The starting design is a 76-residue helical minibinder that rests its first and fourth helices against the strands and neighbouring loops of its target, an LppP/LprE family lipoprotein. All structures and binding outcomes described here are predicted by computation, and none is measured at the bench.

Target sequence: MEPILGKGDGCELPASAVCWLTDHPQPGIVLVEFVDTHGRPHQLVGKSAYFGGELVPTSTYPRPTTIQCTIEDINDDIATVSTWWLTGGPDRTPFIFEVRRDILGSTDRHPPSI

Starting binder: SVFKKLFKFQSGLSDEERRQAEAIGDEFQYEFENNPYMTVEQLKEKMRQKLREIGVSEETVERITEIAEQLARMAQ

On binder helix 1, V2 lies against target T22, while K5 hydrogen-bonds to the backbone of target W20 and leans on target L21. Binder L6 meets target L31. Binder F9 covers target V18 and C19, and both its backbone and the adjacent binder loop residue Q10 hydrogen-bond to target Q43.

On helix 4, binder I67, Q70, L71 and M74 gather around target V45, with M74 extending to target I29 and G46. Binder E69 and R73 touch a target loop at G89 and P90, which puts R73 near the like charge of target R92. Substitutions are always in the binder. Each trial is built on and compared with the reference, the best design up to that point.

Trial 1 makes Q70->N in helix 4, and predicted binding is improved. The glutamine lies against target V45 and F95 and hydrogen-bonds to the V45 backbone. Asparagine, one methylene shorter, gives up that bond and only grazes those residues and target T87, G88 and G89. Its neighbours gain contacts: binder I67 with target L44, binder L71 with target I29, and binder R73 with target G88. The shorter amide may let the helix settle better as a whole. N70 enters the reference.

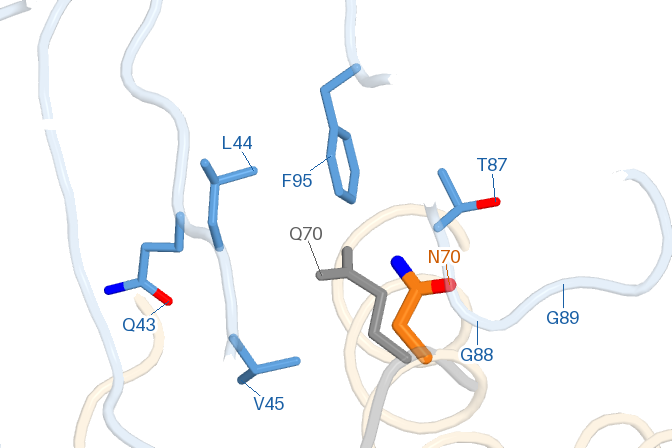
Binder Q70->N, with the old side chain in gray, the new one in orange and target residues, including V45, G88 and F95, in blue. Here and below, any dashes link polar atoms that lie close in one sampled model; the text counts only contacts that most of the models share.

Trial 2 combines Q10->E, E17->K and N70->Q, and predicted binding is reduced. Glutamate at binder position 10 loses the hydrogen bond to target Q43, while position 17, in helix 2, has no lasting contact in either form. Binder Q70 regains its bond to the target V45 backbone, binder K5 shifts its bond from target W20 to L21, and binder L6 leaves target L31. Reversing trial 1 probably contributes to the decline, and the lost Q43 bond may add to it.

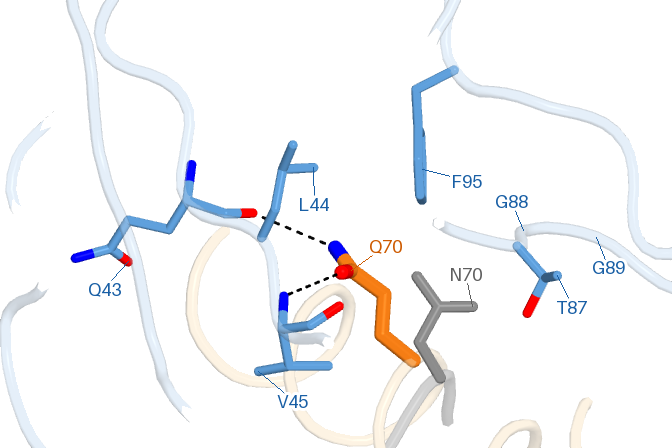
Binder N70->Q beside target L44, V45 and F95.

Trial 3 puts L6->M and F9->K into helix 1, leaving predicted binding essentially unchanged. In the reference, binder L6 sits against target L21 and L31, whereas methionine only skims L21. Binder K9 keeps the phenylalanine's contacts with target V18, C19 and L31 and its backbone bond to target Q43. The hydrocarbon stem of lysine seems able to stand in for the ring, so this patch may not need an aromatic residue. Neither substitution is kept.

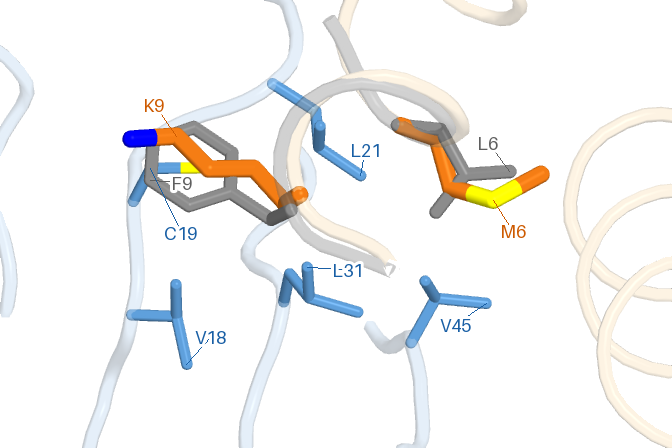
Binder F9->K and L6->M with target V18, C19, L21 and L31.

In trial 4, I67->F and R73->L in helix 4 sharply reduce predicted binding. Binder I67 normally fits against target Q43, L44 and V45, and binder R73 runs along target G88 to P90. The variant cannot be placed reliably on the target, so there are no new contacts to read. A rigid ring may be too bulky for the isoleucine's place, but its effect cannot be separated from the loss of the arginine.

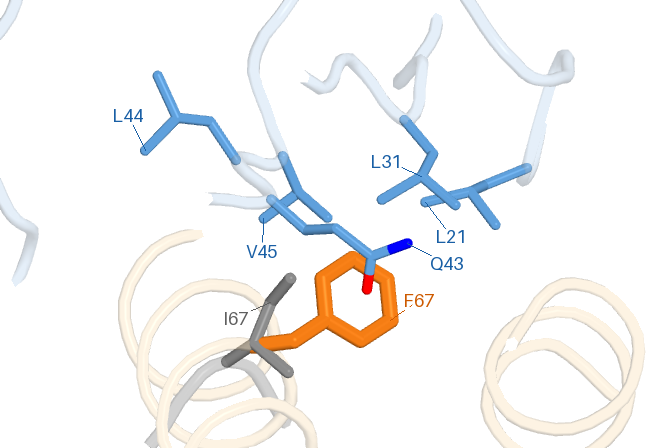
Binder I67->F with target L31, Q43, L44 and V45.

Trial 5 pairs V2->W with F9->L, and predicted binding is reduced. Tryptophan near the start of helix 1 touches target L21 and T22 just as valine does, so its bulk finds no new partner. Binder L9 holds target V18 and L31 but loses target C19 and the backbone bond to Q43. Elsewhere, binder L6 leaves target L31 and helix 4 exchanges some contacts. Either substitution could be responsible, and the reference stands.

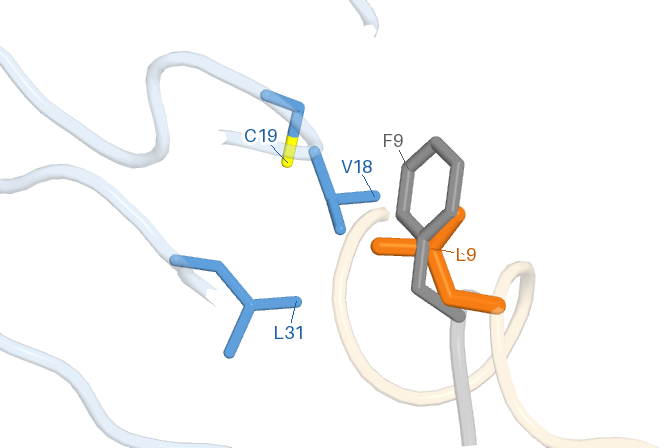
Binder F9->L next to target V18, C19 and L31.

Trial 6 tests N70->W alone, which reduces predicted binding. The indole presses on target V45, replacing the asparagine's light contact with both strand and loop. Binder I67 loses target L44 and binder L71 loses target I29, contacts that appear with N70 in trial 1. This suggests that a large side chain resting on V45 disturbs the seating of its neighbours.

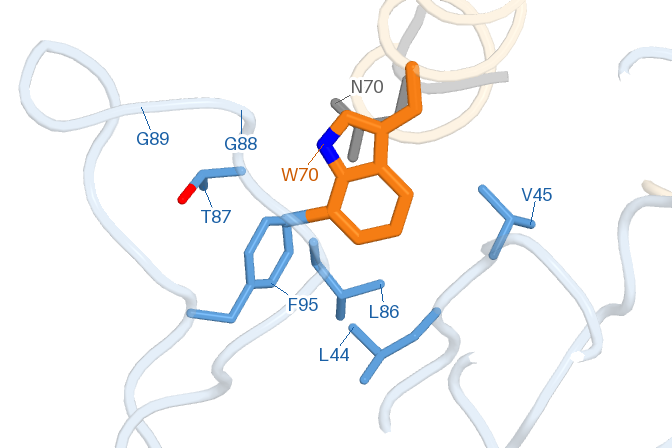
Binder N70->W among target V45, T87, G88 and F95.

Trial 7 introduces K5->N, L6->N and Q10->N, and predicted binding is greatly reduced. In the reference, binder K5 bonds to the target W20 backbone and lies along target C19 and L21, binder L6 covers target L21 and L31, and binder Q10 bonds to target Q43. No dependable bound arrangement emerges for the variant. Short polar side chains plausibly lack the reach and nonpolar surface that these strands call for, though the cost of each is unknown.

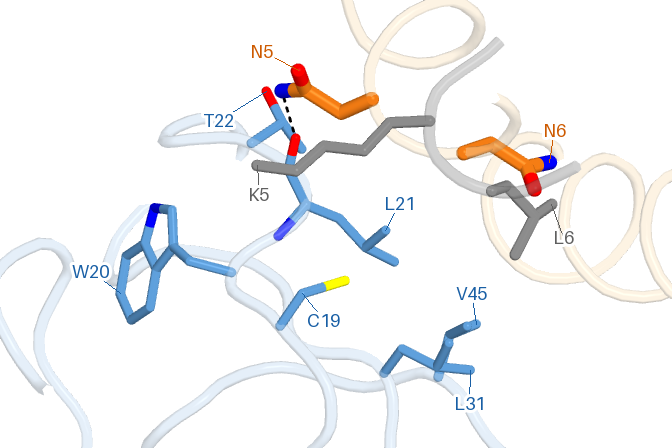
Binder K5->N and L6->N with target C19, W20, L21 and L31.

With L6->F and N70->R in trial 8, predicted binding stays about level. Binder F6 only brushes target L21 and misses L31, despite being larger than leucine. Binder R70 reaches target F95 without resting on V45, while binder R73 withdraws from target G88 and G89. A long, flexible residue appears tolerable at position 70, although opposing effects of the two substitutions could be cancelling. The reference is retained.

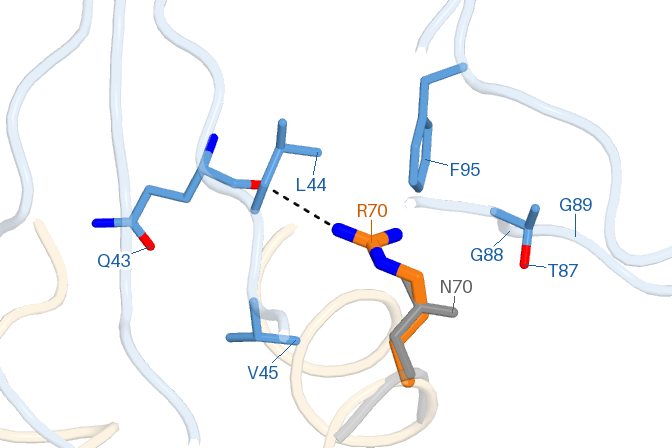
Binder N70->R near target V45, G88 and F95.

Trial 9 makes F9->I and M47->L, and predicted binding is improved. Binder I9 contacts only target L31, giving up V18, C19 and the backbone bond to Q43 on the target. Binder I67 now reaches L31 as well, while binder K5 loses its packing against target C19 and L21. Binder position 47, in helix 3, makes no persistent target contact before or after. The compact, branched isoleucine may help both helices close around L31, or the leucine may act through the binder's fold; the contacts do not settle it. Both substitutions enter the reference.

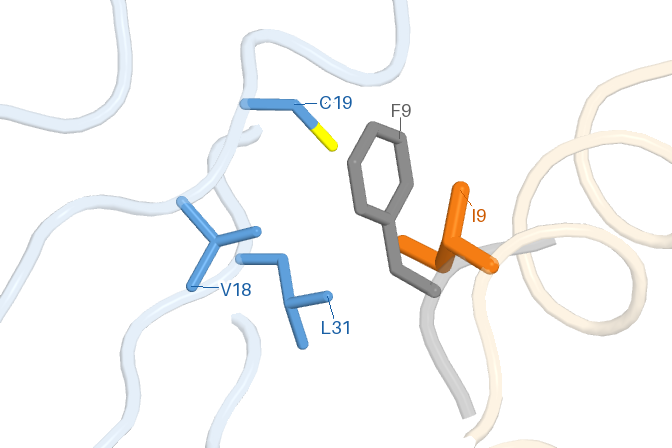
Binder F9->I beside target V18, C19 and L31.

Trial 10 places R73->T and M74->L near the end of helix 4, with reduced predicted binding as the result. Binder R73 spans target G89, P90 and R92 in the current reference, whereas threonine reaches only G88. Binder L74 preserves the methionine's contacts with target I29, V45 and G46. Lost coverage of the loop is the more visible change, but a poorer fit of the branched leucine is also possible.

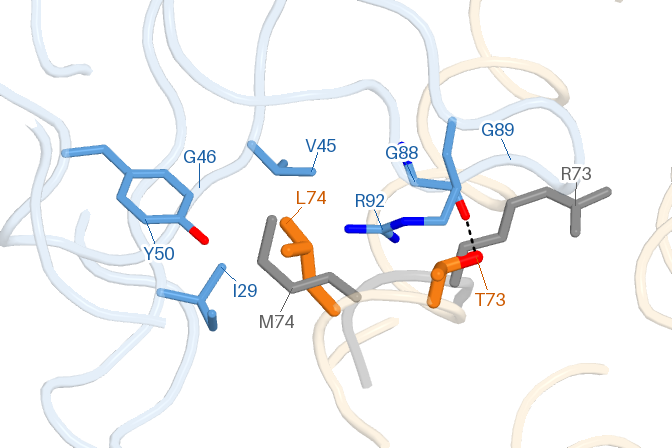
Binder M74->L and R73->T with target I29, V45, G88 and R92.

In trial 11, E41->Y and N70->L leave predicted binding much as it is. Binder E41 in helix 3 has only a glancing contact with target P90, and tyrosine makes no lasting one. Binder L70 settles against target L44 and F95. Like the arginine of trial 8, it reaches F95 without bearing on target V45, which may be why it is tolerated. Neither substitution is carried forward.

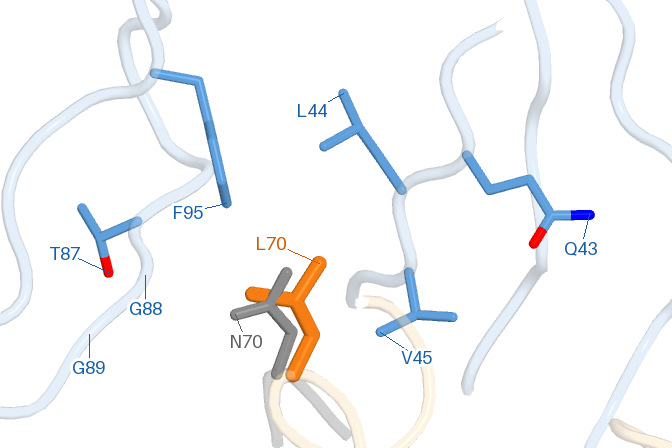
Binder N70->L alongside target L44, V45 and F95.

Trial 12 brings together N70->T, R73->D and M74->S, and predicted binding is reduced. Binder D73 forms a salt bridge with target R92, and binder T70 rests on target V45. The small, polar binder S74 touches target P25 and abandons the target patch of I29, V45 and G46. Binder L6 and I67 also lose target L31. The new charge pair does not rescue this combination, perhaps because so much nonpolar packing is lost.

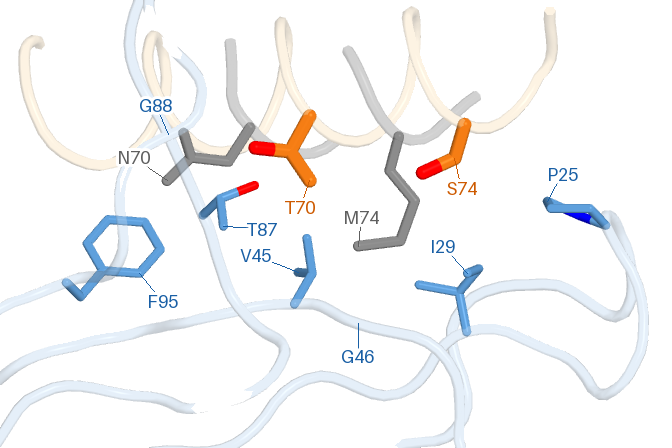
Binder M74->S and N70->T with target P25, I29, V45 and G46.

For V2->I with M74->F in trial 13, predicted binding is reduced. Binder I2 keeps the valine's contact with target T22. Binder F74 retains target I29, V45 and G46 and extends to target K47 and Y50, and binder L71 gains target L21. These added contacts do not explain the decline. One possibility is that flexible methionine adapts to the patch better than a rigid ring, but position 2 could also matter.

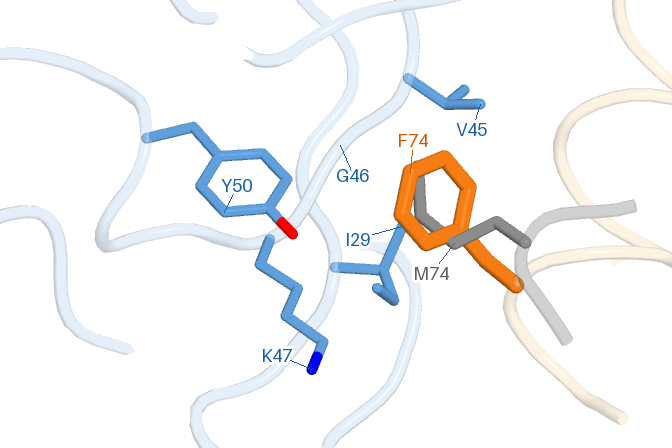
Binder M74->F among target I29, V45, G46, K47 and Y50.

Trial 14 alters helix 4 with R63->G, E69->T and N70->T, and predicted binding is reduced. The faint contacts of binder R63 with target Q43 and of binder E69 with target G89 and P90 disappear. As in trial 12, binder T70 lies on target V45, binder L6 and I67 lose target L31, and I67 also loses target L44. The repeated pattern hints that threonine shifts the helix. Glycine and threonine are also poor helix formers, which could add to the cost.

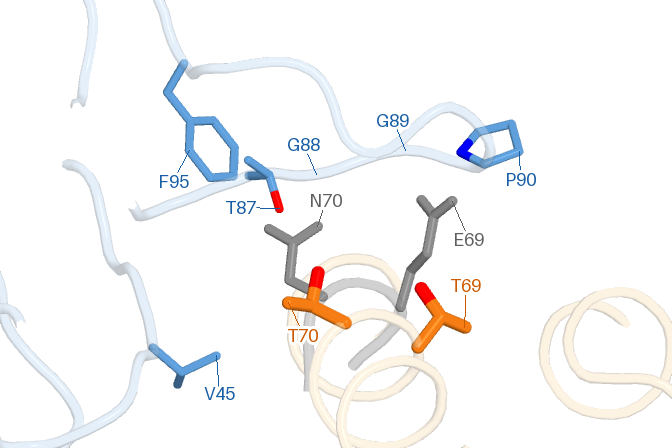
Binder N70->T and E69->T near target V45, G89, P90 and F95.

Trial 15 is the single substitution N70->Y, and it reduces predicted binding. Tyrosine, like tryptophan, leans on target V45 in place of the asparagine's diffuse contacts. Binder L6 loses target L21 and L31, and binder I67 loses L31 too. Gains elsewhere, including a hydrogen bond from binder R63 to target Q43, do not make up the difference. An aromatic ring here again seems to unsettle the surrounding interface.

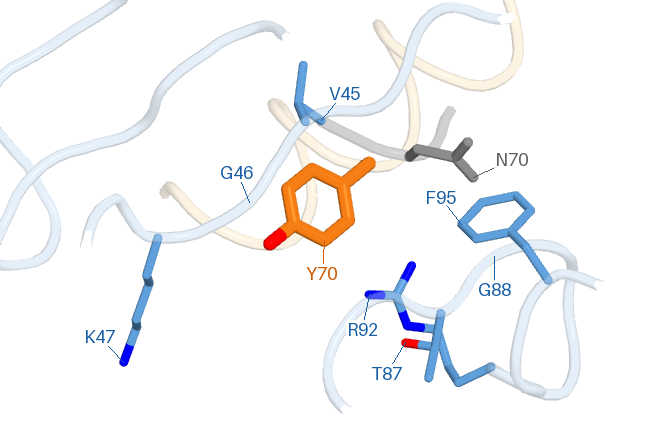
Binder N70->Y with target V45, G46, T87 and F95.

Trial 16 makes K5->R, L43->K and L47->M, and predicted binding is improved. Binder R5 keeps the lysine's hydrogen bond to the target W20 backbone and adds contact with target L21, as suits a long side chain tipped with hydrogen-bond donors. Binder positions 43 and 47, in helix 3, have no regular target contact in either form. Binder I9 gains target V18, binder R63 bonds to target Q43 and binder E66 meets target G88, while binder L6 loses its packing and binder I67 leaves target L31. Arginine is the most direct candidate for the gain, but indirect effects from helix 3 cannot be excluded. All three substitutions are kept, which returns position 47 to methionine.

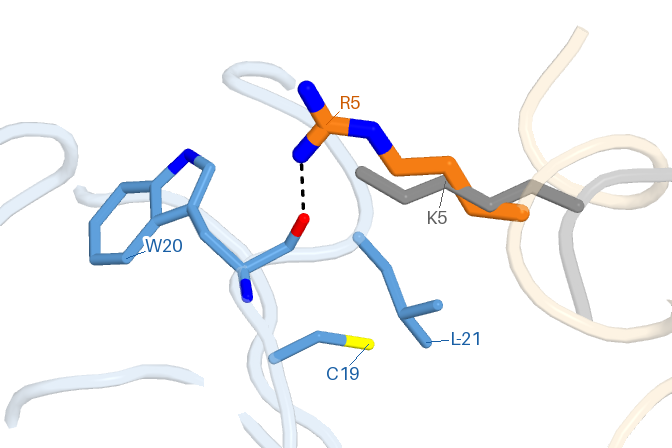
Binder K5->R beside target C19, W20 and L21.

The design from trial 16 is the best overall. It differs from the start by K5->R, F9->I, L43->K and Q70->N. Its predicted binding is greatly improved over the starting design, and its interface is modelled with confidence.

Final binder: SVFKRLFKIQSGLSDEERRQAEAIGDEFQYEFENNPYMTVEQKKEKMRQKLREIGVSEETVERITEIAENLARMAQ

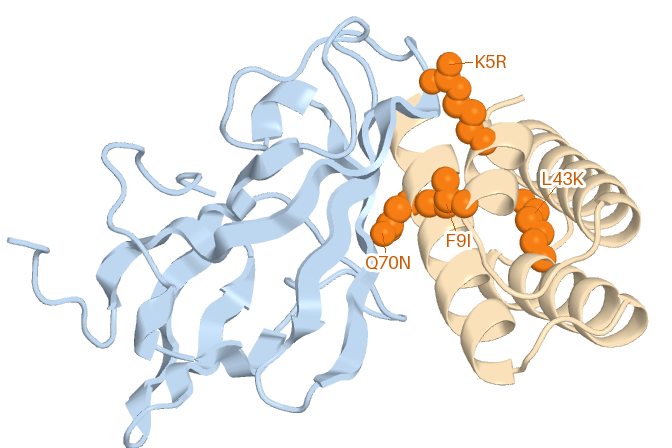
The whole final complex, with the target in pale blue, the binder in pale orange and side chains that differ from the start as orange spheres.

Along helix 1 and the following loop, the predictions favor a long hydrogen-bond donor at binder position 5 for the target W20 backbone, a compact hydrophobic residue such as isoleucine at 9 for target V18 and L31, and glutamine at 10 for target Q43. Along helix 4, they favor nonpolar binder I67, L71 and M74 around target V45, flanked by polar residues: in the final model, binder R63 bonds to target Q43, and binder E66 and E69 form salt bridges with target R92. Binder R73 is worth keeping despite that nearby positive charge, since every design replacing it has reduced predicted binding. These preferences rest on combined substitutions or on modelled contacts alone.

The clearest preference is for asparagine at binder position 70, which in the final model hydrogen-bonds to target R92 and the target T87 backbone. Glutamine, tryptophan and tyrosine there all bear on target V45, and each is less favorable by itself; threonine follows the same pattern in combinations. With less certainty about individual causes, the predictions also favor avoiding aromatic bulk at binder positions 2, 67 and 74, short polar replacements across 5, 6 and 10, and poor helix formers in helix 4.